# Mutating a nanobody against a deazaflavin-dependent oxidoreductase

Target sequence: MPVSWKERNAEIIADFRKNGGKISPGINAILAQVEVVLITMKGAKSGAQYVVPLTCFPLEEGDFFVVASAGGAPRTPSWYHNLKAHPDVLIERGIERYPAVATLVEDPTERAHLYAQTTRVRSEFADYERKAGRLIPVFIVRRKPERDAN

Starting nanobody (VHH) sequence: QVQLVESGGGLVQAGGSLRLSCAASGFTSGIYIMGWYRQAPGKEREFVAAIITSNGKTYYADSVKGRFTISRDNAKNTVYLQMNSLKPEDTAVYYCAVERSKDGDSSDLERYWGQGTQVTVSS

In silico complex, binder last:
């Protein structure tokens, strides 16, 4: 009998938080190979909060991007719609927790350039676009300023 | 549907060896984590070893590193655990596990468990 994706998600989140943002191989050996972030987002329709563990693709100045690949599935994952509708998110990365904005990359050249970089982190991303039969959406995640400037 | 059948358990003297097998059926192409876990009486199930199907990378619990080797036969969808230098504390029910993504590379992974095979190591 399979363990449901909701139960697996909870185990991954708990392991992340227990281990300073790292995933134990016994919990998930694929995620153990990469940097993971938790993104707390609002549901597109419901407004309920969801915590989604995703592969982090680092950019300059502490920014990163995430991709809505769904492992090459033909349907875009539901969290894509959440981020489009509610781009203000909470990020957990390592032991840090901070507010951020997720911005869909609209320019096709920029999207393709960013997506091409995913294979350096996990080689299987090279196949996902072909398997999906769709362009994979890319969101850039940028930390919101927290300092009071007076 | 993924179905998992473990075999190869049994009774063995300390210092001996056993080889566990896990035959997977209903396996589709894709990226999977195949692994072994164990549960001793009165204890929680614990991780033993894992292998990633796409790149062959392996992981081991510290308690078995250097003694156990995980491997797979790509042609038969079978994962093996070679257990050498067995100790009484290795006595447990050993479970095969497979994780596959249903809907992507996020936390959508589903884990399937075998029924287990008993390993008993006598002192």
């Amino acid at each position: 009998m399979p363990v449901s994706w909701k139960e697996r998600n909870a185990e991954i989140i708990a392991d992340f938080r227990k281990n300073g943002g790292k995933i134990s191989p016994g919990i998930n050996a694929i995620l153990a190979q990469v940097e993971v972030v938790l993104i707390t987002m609002k549901g597109a329709k419901s407004g309920a909060q969801y915590v989604v563990p995703l592969t982090c693709f680092p950019l300059e100045e502490g920014d990163f991007f995430v991709v809505a690949s769904a492992g090459g599935a033909p349907r875009t994952p539901s969290w894509y719609h959440n981020l489009k509708a509610h781009p203000d998110v909470l990020i957990e990365r390592g032991i840090e927790r901070y507010p951020a904005v997720a911005t869909l990359v609209e320019d096709p050249t920029e999207r393709a350039h960013l997506y091409a970089q995913t294979t350096r982190v996990r080689s299987e991303f090279a196949d996902y676009e072909r398997k999906a039969g769709r362009l994979i959406p890319v969101f850039i995640v940028r930390r919101k300023p927290e300092r009071d400037a007076n | 549907q993924v179905q998992l059948v473990e075999s190869g358990g049994g009774l063995v003297q300390a210092g001996g060896s056993l080889r566990l097998s896990c035959a997977a059926s209903g396996f589709t192409s894709g990226i999977y984590i195949m692994g072994w876990y164990r549960q001793a009486p009165g204890k929680e199930r614990e991780f033993v070893a894992a292998i990633i199907t796409s790149n062959g990378k392996t992981y081991y619990a510290d308690s078995v590193k250097g003694r156990f080797t995980i491997s797979r036969d790509n042609a038969k969808n079978t994962v093996y655990l070679q257990m050498n230098s067995l100790k009484p504390e290795d006595t447990a029910v050993y479970y095969c596990a497979v994780e596959r993504s249903k809907d992507g590379d996020s936390s959508d992974l589903e884990r399937y468990w075998g029924q287990g095979t008993q390993v008993t190591v006598s002192s």

The target was an actinomycete deazaflavin-dependent oxidoreductase of the nitroreductase family. Nothing here was measured: every structure and outcome is a computed prediction. Residues are numbered sequentially along each chain, not by an antibody scheme.

In the starting model, the binder's CDR1, CDR2 and framework gathered around the target's largely nonpolar stretch from Pro25 to Gln33. CDR3 met the target's N-terminal region, where binder Glu99 formed a salt bridge with target Arg8. All mutations were made in the binder, and each variant was built from and compared with the incumbent, the best design up to that point.

## The three CDR loops

Taken alone, the variant combining Ile33 to Phe with Asp108 to Tyr was predicted to bind less tightly than the starting design. In CDR1, Ile33 had rested against target Asn28, Ala29 and Ile30, whereas Phe only grazed Ala29. In CDR3, Tyr108 met target Trp5 more fully than Asp had. The pose shifted, and binder Ile52 and Tyr59 lost some packing. The Phe ring may have fitted poorly in place of a compact branched side chain, but neither mutation was tested separately. Both were dropped.

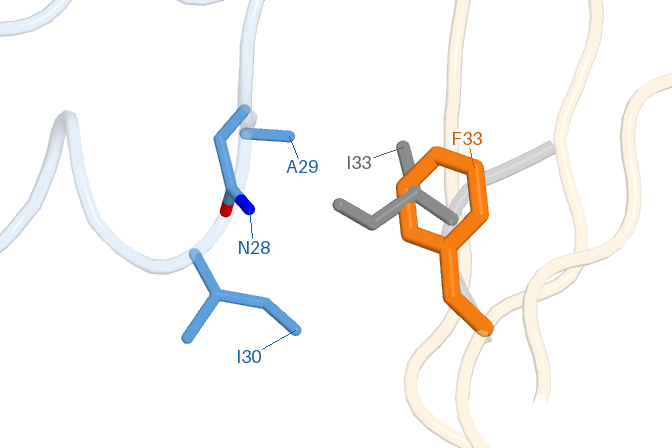
Ile33 to Phe, with the old side chain in gray, the new one in orange, and target Asn28, Ala29 and Ile30 in blue. Only one of the repeated predictions is pictured each time, with dashes for its possible hydrogen bonds; the text goes by what most predictions agree on, which may be fewer bonds.

The bottom line on Gly104 to Tyr, in CDR3, was essentially unchanged predicted binding. Glycine had lain at the edge of target Ala70 and Gly71, while the ring, in a shifted pose, settled against target Trp5, Asn9, Val52 and Pro53. Binder Asp103 and Asp105 gained contacts, but binder Arg111 lost its hydrogen bond to the backbone of target Gly26. The gains and the cost of rearranging may have cancelled, and Gly104 stayed.

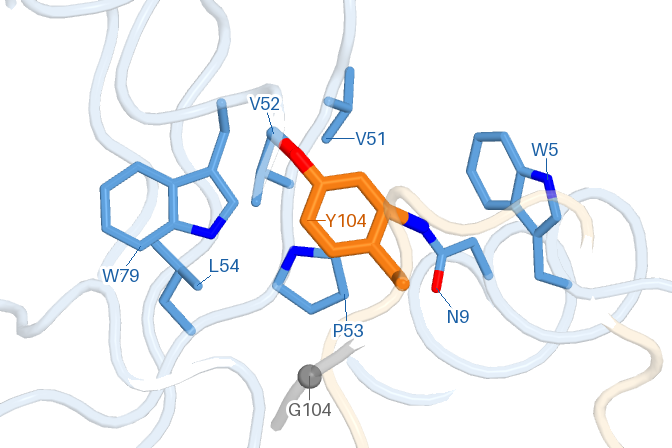
Gly104 to Tyr near target Trp5, Asn9, Val52 and Pro53, with the old binder laid onto the new pose.

With Lys57 to Glu, in CDR2, the modelled interaction lost a great deal of strength against the incumbent. Lysine had lain along target Gln33, and the variant could not be placed on the target reliably. Shortening the side chain or reversing its charge could have been responsible, but there were no dependable new contacts to inspect. Lys57 was retained.

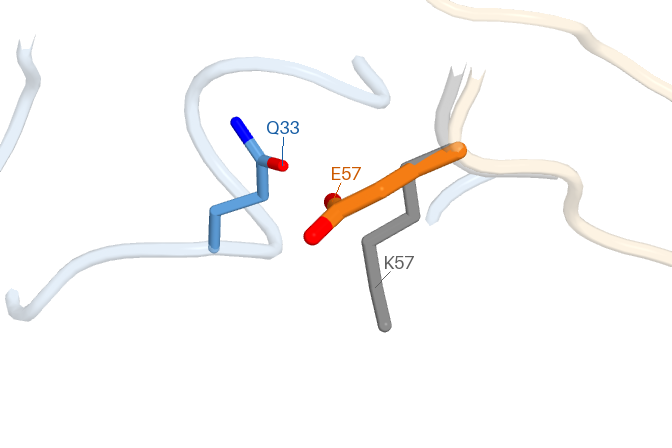
Lys57 to Glu beside target Gln33, with the variant laid onto the earlier design's pose.

For Asp108 to Asn, predicted affinity was much higher than the incumbent's. Aspartate had only brushed target Trp5, while the similarly sized, neutral amide packed against it. The pose also shifted, and binder Asn55 in CDR2 gained a hydrogen bond to target Glu124. The benefit may therefore have come from reseating the binder as well as from the local contact. This variant became the incumbent.

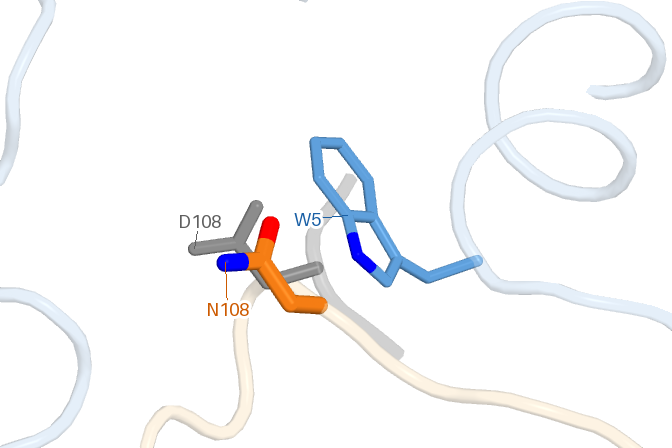
Asp108 to Asn beside target Trp5.

## CDR3 and the edge of CDR2

Taken as a pair, Arg100 to Trp and Ser107 to Asn, both in CDR3, were predicted to tighten binding. Position 100 had no consistent target contact with either side chain. Ser107 had skimmed target Ala70, whereas the longer Asn formed a hydrogen bond to target Trp79. Elsewhere, binder Ser54 came to rest on target Glu124, and binder Glu110 on target Trp5. The new bond offered the most direct explanation, although Trp100 could have helped by shaping the loop. Both mutations were carried forward.

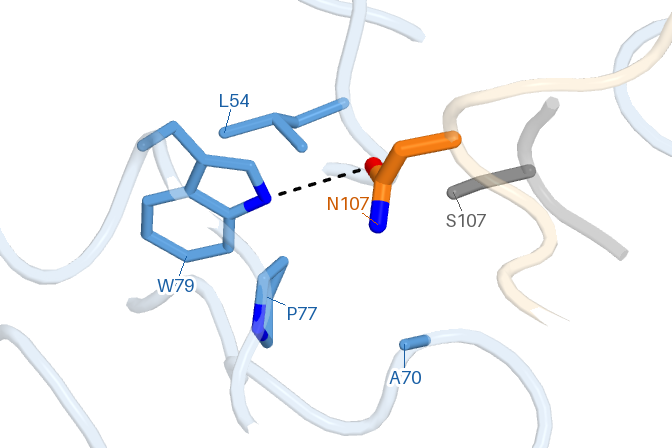
Ser107 to Asn among target Leu54, Ala70, Pro77 and Trp79.

For Tyr59 to Phe, in CDR2, the verdict was little change in predicted binding. Without its hydroxyl, the ring still covered target Pro25 and Ala29, and it traded target Ala32 for Gln33. This suggested that the nonpolar ring did the useful work here. The incumbent kept Tyr59.

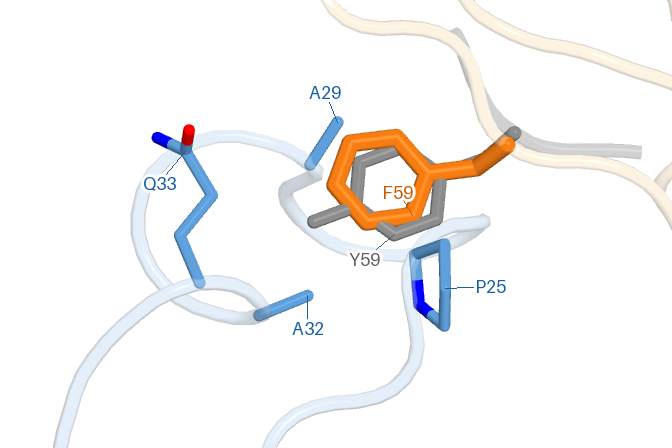
Tyr59 to Phe with target Pro25, Ala29, Ala32 and Gln33.

The computed interaction of the Leu109 to Val variant weakened sharply against the incumbent. This CDR3 leucine had made only glancing contact with target Trp5, Arg8 and Asn28, and valine kept the first two. Packing was lost between binder Asn55 and target Glu124 and between binder Tyr59 and target Ala32, though binder Arg111 gained a hydrogen bond to the backbone of target Ile27. The local contacts hardly explained so large a loss; leucine may have supported the loop's shape. Valine was rejected.

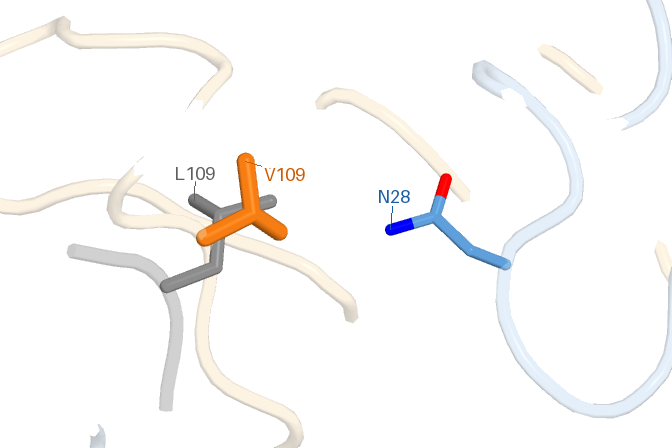
Leu109 to Val near target Asn28.

With Asn107 to Ser and Asn108 to Asp, which restored two starting residues, expected affinity was lower than the incumbent's. Serine gave up the hydrogen bond to target Trp79 and only skirted target Trp5 and Pro77, while Asp108 still lay against Trp5. Since Trp100 remained, the result supported the value of the asparagine pair without apportioning it. Both asparagines stayed.

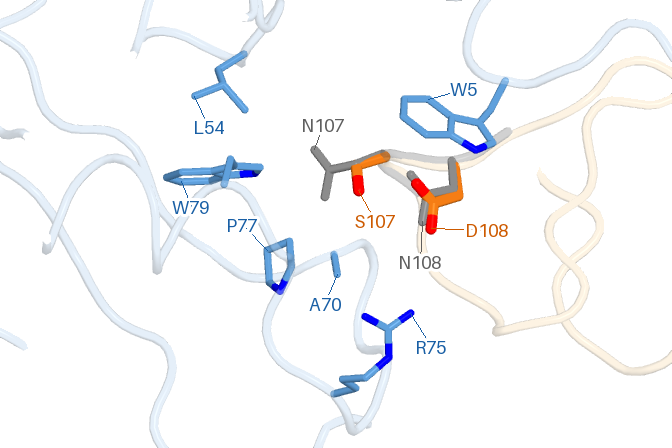
Asn107 to Ser and Asn108 to Asp, with target residues including Trp5, Pro77 and Trp79.

Taken together, Gly104 to Ala and Ser106 to Lys were predicted to loosen binding greatly. Alanine, like glycine, made only faint contact around target Ala70 and Ala73. Ser106 had formed a main-chain hydrogen bond with target Ala70 and also bonded to the backbone of target Gly71. Lysine lost both bonds and lay against target Ile30 and Tyr128, near the positive charge of target Arg122. Binder Asn55 also lost its packing on target Glu124. Broken bonds and charge repulsion were plausible causes, though a cost from alanine could not be excluded. Neither mutation was kept.

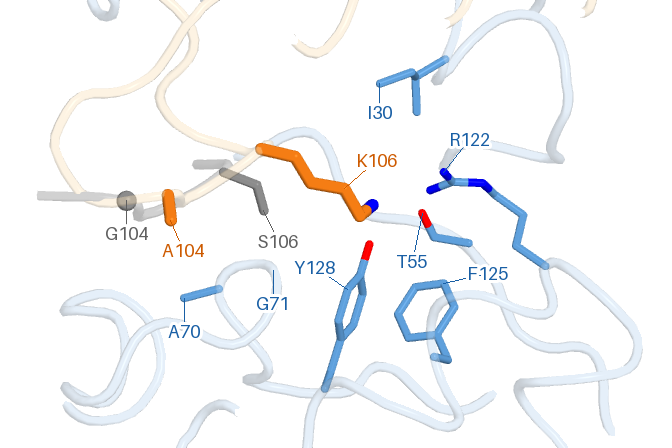
Ser106 to Lys and Gly104 to Ala, with target residues including Ile30, Ala70, Gly71, Arg122 and Tyr128.

The bottom line on Leu109 to Thr was poorer predicted binding. Threonine stayed marginally in touch with target Trp5 and Arg8 but no longer reached Asn28. Binder Asn55 stopped packing against target Glu124, and binder Arg111 lost its bond to target Gly26. Thr and Val are both shorter than Leu and branch next to the backbone, so shape may have mattered more than polarity. Leu109 remained.

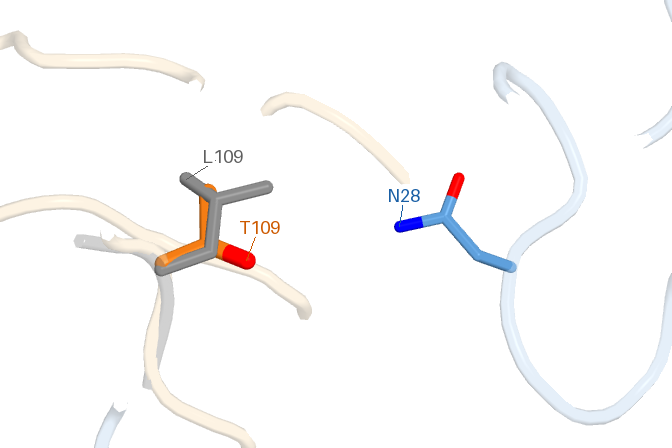
Leu109 to Thr near target Asn28.

With Asp105 to Ile, also in CDR3, the modelled interaction lost strength. Aspartate had sat against target Ala70, while isoleucine scarcely reached Ala70 and Ala73. A contact gained between binder Lys57 and target Gln33 did not make up the difference. A small polar residue perhaps suited this part of the loop better than a branched hydrophobic one, and Asp105 was retained.

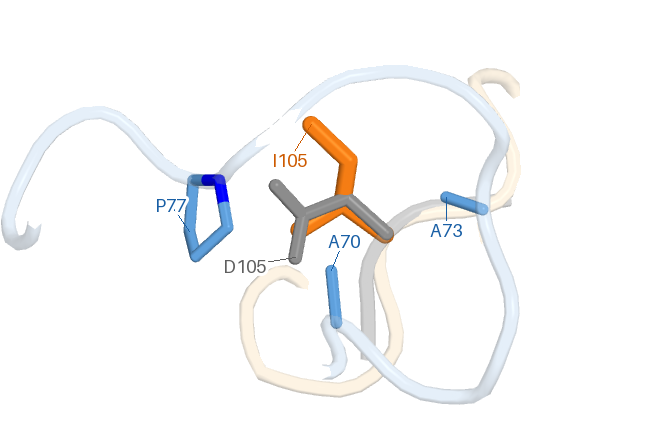
Asp105 to Ile with target Ala70, Ala73 and Pro77.

## Around the target's Pro25 to Gln33 stretch

For Tyr59 to Met, computed affinity was similar to the incumbent's. Methionine preserved the packing against target Pro25, Ala29 and Ala32 and added Gln33, while binder Asn55 lost its hydrogen bond to that glutamine. Alongside the Phe result, this implied that the patch accepted a sizeable hydrophobic side chain, aromatic or not. The incumbent was unchanged.

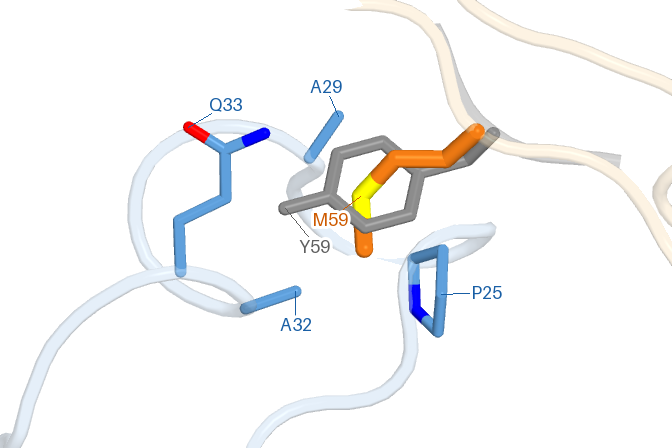
Tyr59 to Met with target Pro25, Ala29, Ala32 and Gln33.

Taken as a whole, the variant with Asn55 to Ser and Arg111 to Tyr was expected to bind far less tightly. In CDR2, Asn55 had bridged target Gln33 and Glu124 through hydrogen bonds. In CDR3, Arg111 had paired its backbone with that of target Val3, bonded to the backbone of target Gly26, and packed against target Val3 and Arg8 despite the latter's like charge. No trustworthy pose emerged for the variant. Serine may have been too short to bridge, and tyrosine a poor substitute for arginine's hydrogen-bond donors, but the effects were inseparable. Both were discarded.

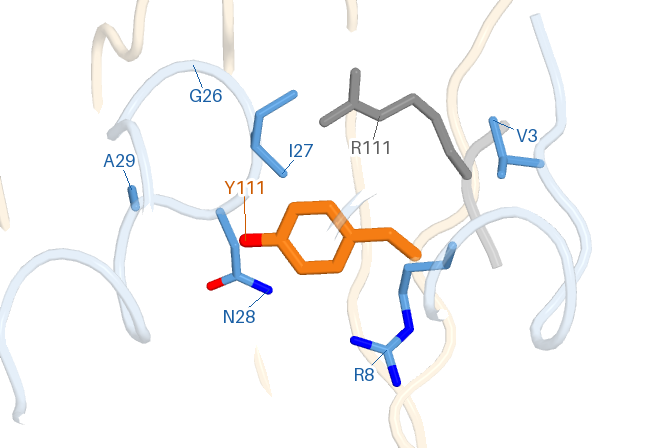
Arg111 to Tyr with target Val3, Arg8 and Gly26 through Ala29.

The verdict on Ile33 to Val with Gly104 to Arg was much poorer predicted binding. Valine, one carbon smaller, held on to target Ala29 and Ile30 but lost Asn28. Arg104 merely grazed target Ala70, Ala73 and Pro74. Binder Ser54 and Asp105 also lost their packing on target Glu124 and Ala70, respectively. Either reduced coverage by CDR1 or a disturbed CDR3 could have caused the drop, and neither mutation went forward.

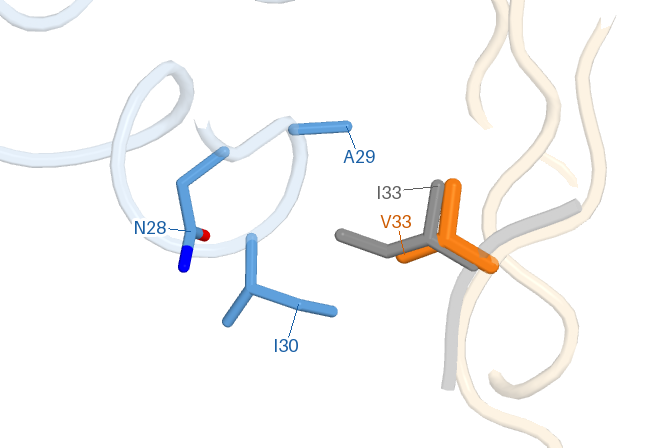
Ile33 to Val with target Asn28, Ala29 and Ile30.

## CDR1 and the middle of CDR3

With Tyr32 to Arg, in CDR1, the predicted interaction gained strength over the incumbent. Tyrosine had leaned on target Ile30, whereas arginine lay against target Gly71 and hydrogen-bonded to its backbone. Binder Ser106 and Arg111 added bonds to the backbones of target Ala70 and Ile27, respectively. A long, flexible donor probably suited the accessible backbone at this loop glycine. The variant became the incumbent.

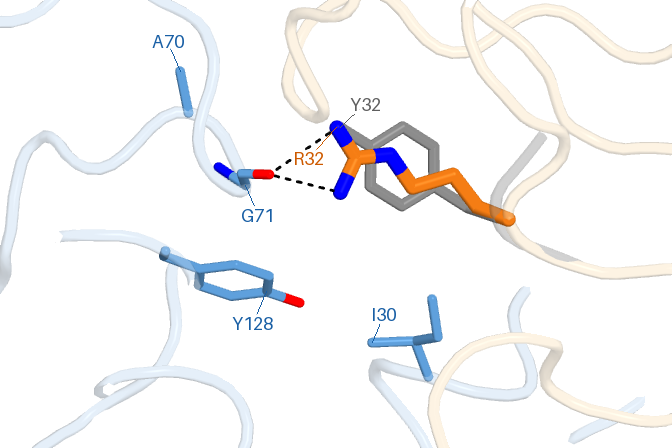
Tyr32 to Arg among target Ile30, Ala70, Gly71 and Tyr128.

For Arg32 to Tyr with Asn107 to Gln, modelled affinity was lower than the incumbent's. Tyrosine returned to target Ile30, and the hydrogen bonds that had arrived with arginine disappeared. Glutamine, one methylene longer than asparagine, lost the bond to target Trp79 and made only light contacts nearby. Undoing Arg32 could have explained the decline by itself, so the cost of Gln107 remained uncertain. The incumbent stood.

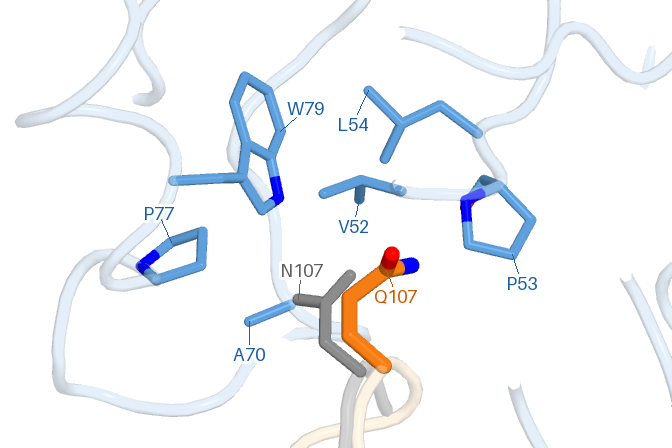
Asn107 to Gln with target Val52, Pro53, Leu54, Ala70, Pro77 and Trp79.

Taken alone, the Asn108 to Glu variant was predicted to bind about as tightly as the incumbent. Glutamate kept the packing against target Trp5, and binder Asp103 gained a salt bridge with target Arg75. A negative charge was thus tolerated here, which argued against reading the earlier gain from Asp108 to Asn as charge removal alone. Asn108 was kept.

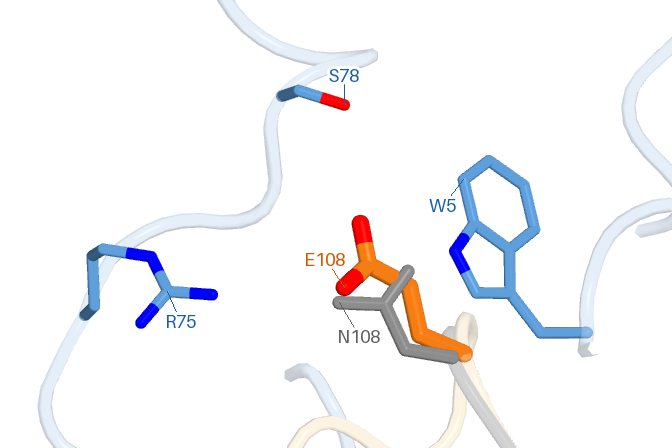
Asn108 to Glu with target Trp5, Arg75 and Ser78.

## The whole interface

The best design carried Tyr32 to Arg, Arg100 to Trp, Ser107 to Asn and Asp108 to Asn. It was predicted to bind far better than the starting nanobody, and its interface was modelled with confidence.

Final sequence: QVQLVESGGGLVQAGGSLRLSCAASGFTSGIRIMGWYRQAPGKEREFVAAIITSNGKTYYADSVKGRFTISRDNAKNTVYLQMNSLKPEDTAVYYCAVEWSKDGDSNNLERYWGQGTQVTVSS

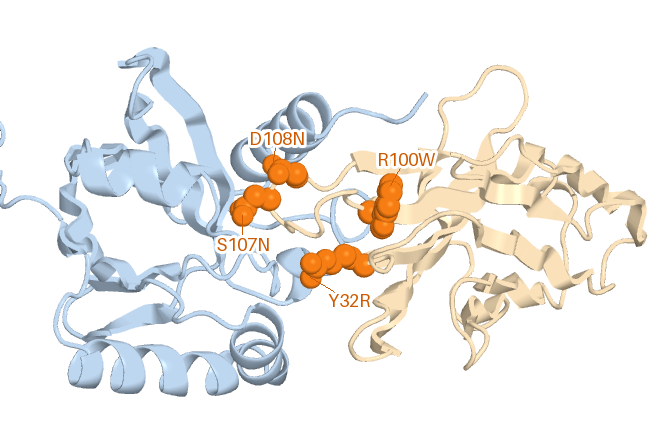
The final complex, with the target in pale blue, the binder in pale orange and the side chains that differ from the start as orange spheres.

The predictions favored a binder that covered the target's Pro25 to Gln33 stretch with hydrophobic side chains: Ile33, Phe47, Ile52, and Tyr, Phe or Met at position 59. Around that patch they favored hydrogen bonds to the target's backbone, from binder Arg32 and Ser106 to the Ala70 and Gly71 loop, and from binder Tyr37 and Arg111 to Gly26. Short amides suited binder position 55, facing target Gln33 and Glu124, and position 107, facing target Trp79. Asn or Glu served at binder position 108 against target Trp5, and binder Glu99 paired with target Arg8.

The predictions argued against Glu at binder position 57, Ile at 105, and short branched residues in place of Leu109, even though that leucine hardly met the target. Resizing Ile33, putting Lys at 106, and replacing Asn55 and Arg111 were also disfavored, although each was seen only in a double mutant.